# Shaping an antibody against a LuxR family regulator

The target is a bacterial LuxR family transcriptional regulator, possibly a single domain of it. The binder is an antibody Fv.

Target sequence: MDQEKKHKLKQEYKQTPQPMGIFRLRNLVNHKILVGSSTSLDKKFNGLQMSLDSGVYPSKDLIRDWTEYGRESFVFEILDELEPRDVPDYQVKADLKALEELWLEKLKPFEERGYNWKNKNKYMAK

Starting antibody: VH: EVKLLESGGGLVKPGGSLKLSCTASGITSGLSMMSWVRQIPEKRLEWVASITTRGTPFYPDSVAGRFTISRDNVRNILYLQMSSLRSEDTALYYCARGALMIYWGQGTLVTVSS VL: DIVMTQAAFSNPVTLGTSASISCRSTKSVVLYDGTDALYWYLQKPGQSPQLLIYQLTKRASGVPNRFSSSGSGTDFTLRISRVEAEDVGVYYCAQSYTGKITFGGGTKLEIK

The site combines a helical patch carrying acidic E68 and E72, a hydrophobic loop at L28 and V29, and a strand bearing basic R24 and R26. Numbering is sequential along each chain. All structures and binding changes here are computed, and none is confirmed by measurement.

## The heavy-chain loops and the helical patch

How would binding shift with heavy-chain T53Y?

Result: It would probably strengthen, making this the running best. Tyrosine keeps the backbone hydrogen bond with target E68 but loses threonine's side-chain bonds to the target backbone. Heavy-chain L31 gains backbone bonds with target R71 and E72, so the benefit may come from the neighbouring loop resettling.

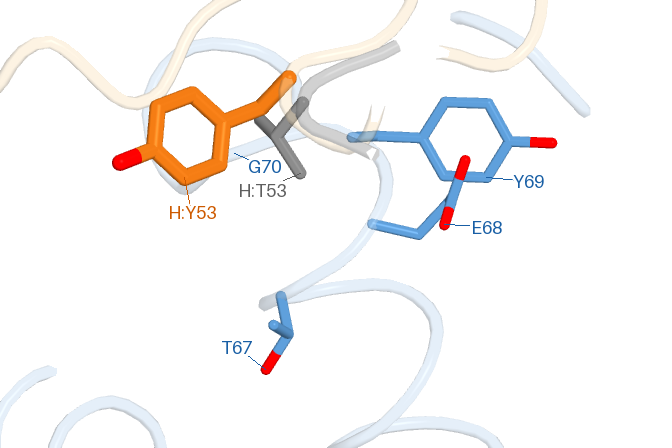
Heavy-chain T53Y near target T67 to G70, with the old side chain gray, the new one orange and target residues blue. The close-ups each come from a single predicted structure, whose polar contacts are dashed; the description keeps to bonds found in a majority of the models.

Would heavy-chain L31I with Y53T hurt binding?

Result: Yes, it is predicted to hurt. Threonine recovers its earlier bonds, but isoleucine only grazes target G70 and loses the backbone bonds with R71 and E72. The pair appears to undo the previous rearrangement.

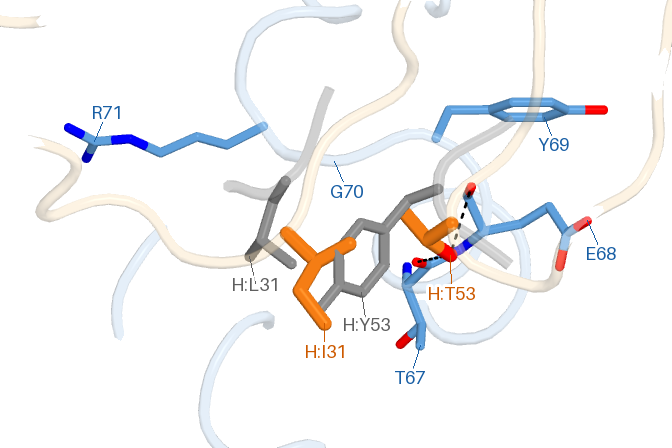
Heavy-chain Y53T and L31I beside target T67 to R71.

## Around the hydrophobic loop and its strands

Would heavy-chain A99L with light-chain Y97M make a stronger or weaker candidate?

Result: Much weaker, the prediction suggests. Alanine in CDR-H3 fits against target L28 and S73, whereas leucine meets L28 and V29. Methionine makes a backbone hydrogen bond to target H31, but heavy-chain backbone bonds to target E68 and E72 are lost. Added bulk may displace the heavy-chain loops.

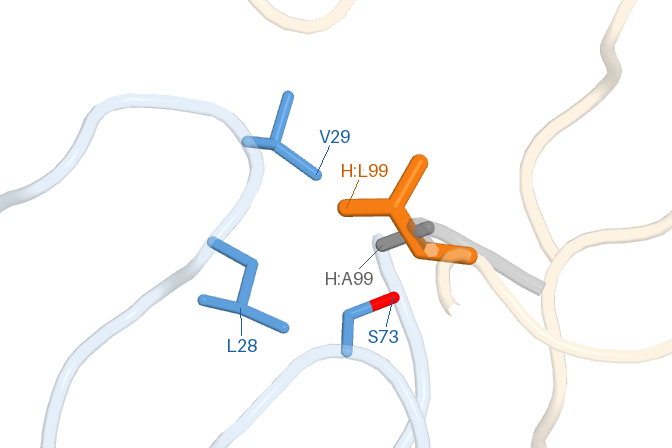
Heavy-chain A99L beside target L28, V29 and S73.

Would heavy-chain M33E with light-chain Q55S bind less well than the running best?

Result: Yes, it is expected to bind far less well. Glutamate gives up methionine's packing against target V29, and serine loses glutamine's hydrogen bond to target E77. A charge beside a hydrophobic residue is plausibly costly, though either mutation could be responsible.

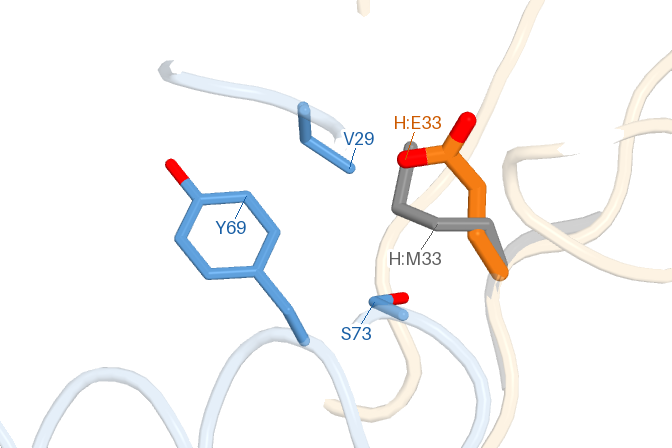
Heavy-chain M33E beside target V29, Y69 and S73.

How does heavy-chain A99L with light-chain Y32H and D33Y compare with the running best?

Result: Its predicted binding is far weaker. Beforehand, alanine touches target L28 and S73, tyrosine rests against target I33 and R113, and aspartate forms salt bridges with target R24 and R26. The variant cannot be placed reliably, so its contacts are unknown, although D33Y removes the charge those bridges need.

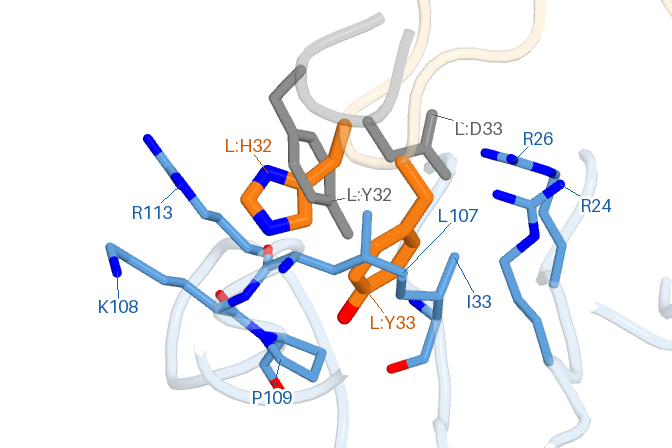
Light-chain D33Y and Y32H laid onto the earlier design's pose, near target R24, R26, I33 and R113.

How would binding shift with heavy-chain F58W?

Result: It would probably not shift, so F58 stays. Phenylalanine only brushes target Y69, while the larger tryptophan lies against V29. That added contact brings no evident gain.

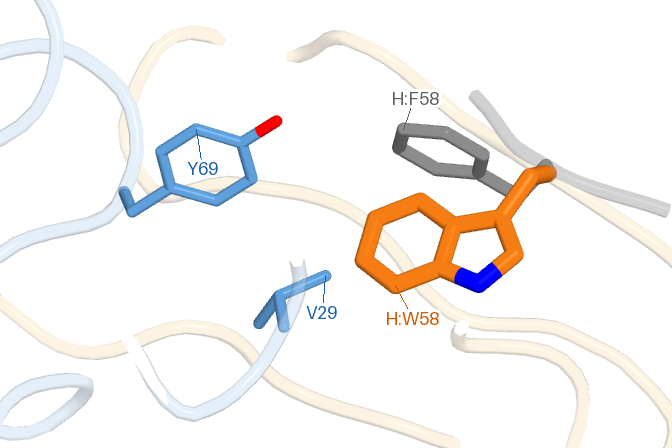
Heavy-chain F58W beside target V29 and Y69.

Would heavy-chain M33I with Y53V hurt binding?

Result: No, it is predicted to help, and both mutations carry forward. Isoleucine keeps methionine's contact with target V29, valine keeps the backbone bond with E68, and both now pack against Y69. These compact hydrophobic side chains may suit its ring well enough to offset the backbone bonds that heavy-chain L31 loses.

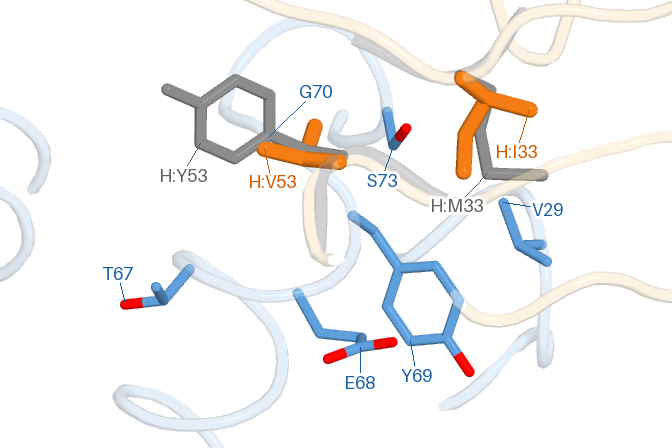
Heavy-chain Y53V and M33I around target V29, E68 and Y69.

## Across the light-chain and heavy-chain faces

Would heavy-chain L31S with light-chain S96I make a stronger or weaker candidate?

Result: Weaker, by prediction. Heavy-chain position 31 still skims target G70, and light-chain position 96 keeps its backbone bond to target H31. Nearby light-chain residues gain contacts, but heavy-chain I33 leaves target V29, which may matter more.

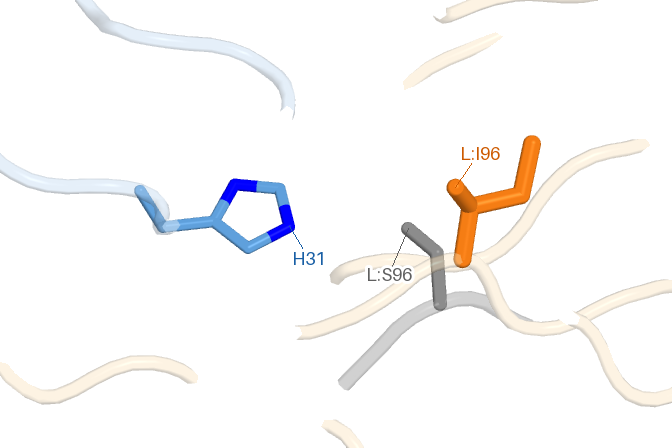
Light-chain S96I beside target H31.

Would heavy-chain F58N with light-chain D33I bind less well than the running best?

Result: Yes, modelled binding falls. Asparagine loses the contact phenylalanine now makes with target V29. Isoleucine reaches target K106 and L107 but cannot replace aspartate's salt bridges with R24 and R26. Either loss could explain the decline.

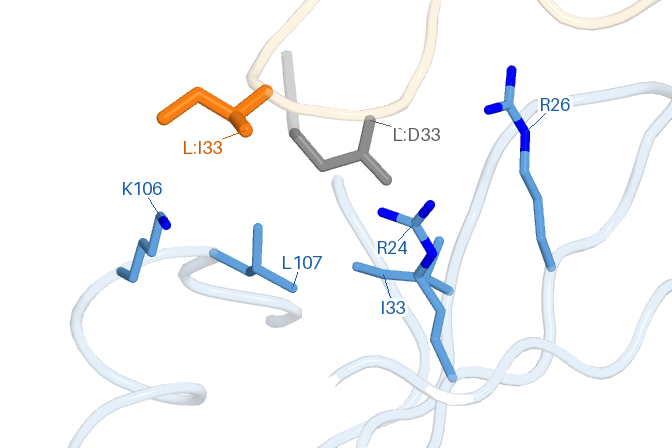
Light-chain D33I among target R24, R26, K106 and L107.

How does heavy-chain T52H with light-chain K58Y compare with the running best?

Result: It is predicted to bind much more weakly. Histidine retains threonine's hydrogen bond to target E68 and its packing, but heavy-chain I33 loses target V29, perhaps through crowding. Tyrosine still touches target E77 but lacks the charge for lysine's salt bridge. These changes only partly explain so large a drop.

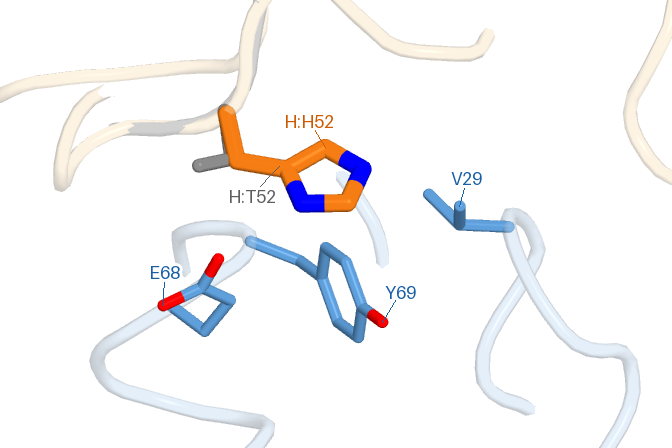
Heavy-chain T52H beside target V29, E68 and Y69.

## The first CDR of each chain

How would binding shift with heavy-chain S32T?

Result: It is expected to stay about the same, and S32 remains. Serine's packing against target E72 gives way to a threonine hydrogen bond with S73, apparently an even trade.

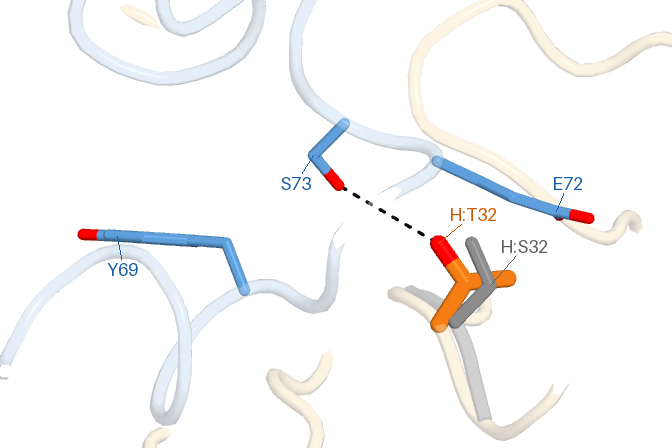
Heavy-chain S32T beside target Y69, E72 and S73.

Would heavy-chain L31S with light-chain Y32F and T35V hurt binding?

Result: No, computed binding improves, and all three join the running best. Serine, like leucine, hardly reaches target G70. Phenylalanine keeps tyrosine's contact with target R113 and adds I33, while valine stays against R26 without threonine's hydrogen bond. Shedding two hydroxyl groups may suit this partly hydrophobic surface, but no mutation can be credited alone.

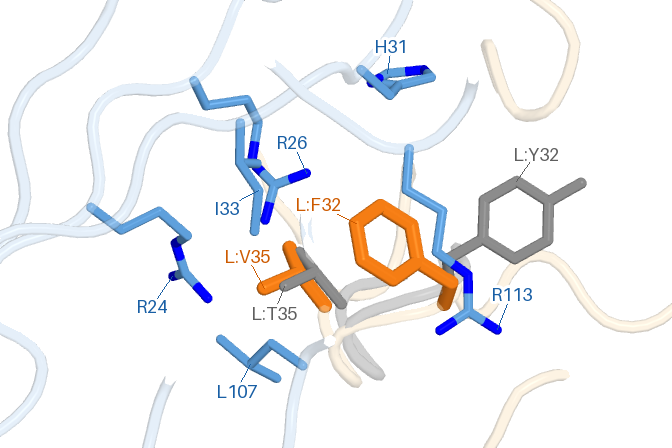
Light-chain Y32F and T35V near target R26, I33 and R113.

Would heavy-chain S29D make a stronger or weaker candidate?

Result: Neither; it is predicted to be about equivalent, so S29 stays. Serine's hydrogen bond to target E72 is replaced by two negative charges close together. The contacts do not explain why this is tolerated.

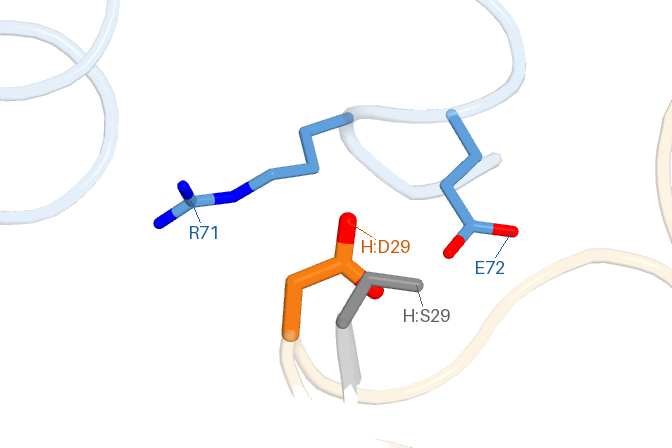
Heavy-chain S29D beside target R71 and E72.

## The acidic helix and the basic strand

Would heavy-chain V53K with light-chain Y39Q bind less well than the running best?

Result: Yes, that is the prediction. Lysine keeps the backbone bond with target E68 but loses valine's packing against E68 and Y69, while heavy-chain I33 and F58 both leave target V29. Light-chain position 39 makes no lasting target contact in either form, so any effect there is probably indirect.

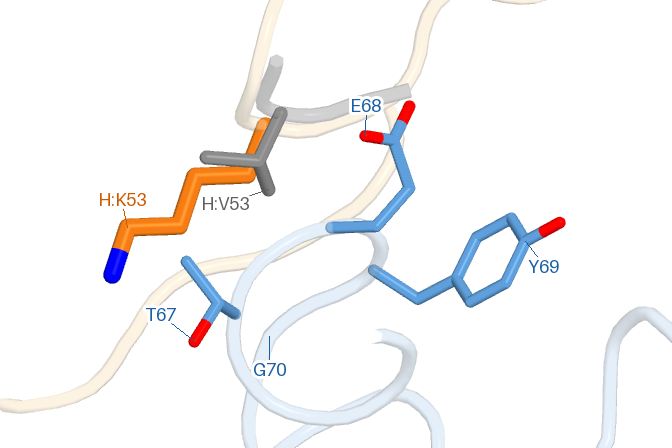
Heavy-chain V53K beside target T67 to G70.

How does light-chain L31I with D33V compare with the running best?

Result: Its modelled binding is far weaker. Isoleucine preserves leucine's contact with target H31. Valine, however, forfeits aspartate's salt bridges with target R24 and R26 and only grazes K106 and L107. New backbone bonds to those arginines seem a poor substitute for the charge.

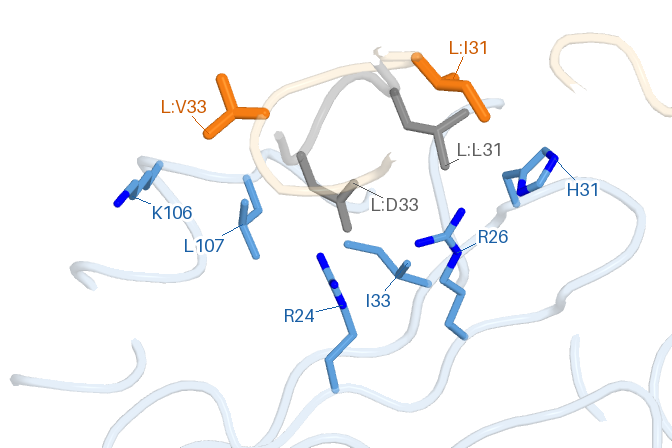
Light-chain D33V and L31I near target R24, R26, H31 and L107.

How would binding shift with heavy-chain V53Y and R54D plus light-chain K58T?

Result: It is expected to weaken. Tyrosine contacts target T67 and E68 but loses valine's contact with Y69. Aspartate replaces arginine's positive charge with a negative one beside target E68, which also loses its hydrogen bond from heavy-chain T56. Light-chain T58 drops lysine's contact with target E77. Repulsion and lost packing may both contribute.

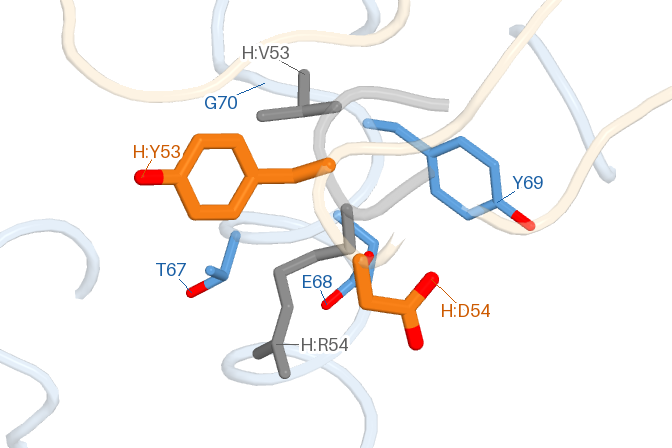
Heavy-chain V53Y and R54D beside target T67 to G70.

## The whole interface

The best design carries heavy-chain L31S, M33I and T53V with light-chain Y32F and T35V. It is predicted to bind far better than the starting antibody.

Final antibody: VH: EVKLLESGGGLVKPGGSLKLSCTASGITSGSSIMSWVRQIPEKRLEWVASITVRGTPFYPDSVAGRFTISRDNVRNILYLQMSSLRSEDTALYYCARGALMIYWGQGTLVTVSS VL: DIVMTQAAFSNPVTLGTSASISCRSTKSVVLFDGVDALYWYLQKPGQSPQLLIYQLTKRASGVPNRFSSSGSGTDFTLRISRVEAEDVGVYYCAQSYTGKITFGGGTKLEIK

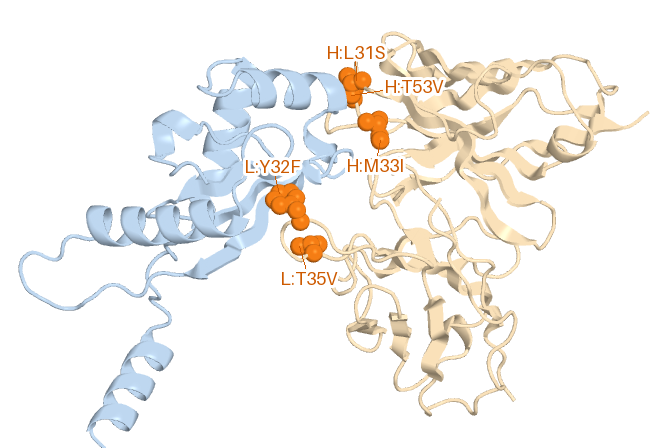
The final complex, with the target pale blue, the binder pale orange and side chains that differ from the start as orange spheres.

On the heavy chain, the predictions favor compact hydrophobic residues at 33 and 53 against target Y69, with I33 and an aromatic residue at 58 covering target V29. They retain threonines at 52 and 56 to hydrogen-bond with target E68, R97 to pair with target E72, and a small residue at 99 beside target L28.

On the light chain, they favor aspartate at 33 to bridge target R24 and R26, flanked by hydrophobic F32 and V35, and lysine at 58 near target E77.

Every variant lacking light-chain D33 is predicted to bind worse. So are those adding charge at heavy-chain 33 or 53, an acid at heavy-chain 54, or bulk at heavy-chain 52 or 99. Each of these changes comes with other mutations, so the case for avoiding any one of them remains an inference.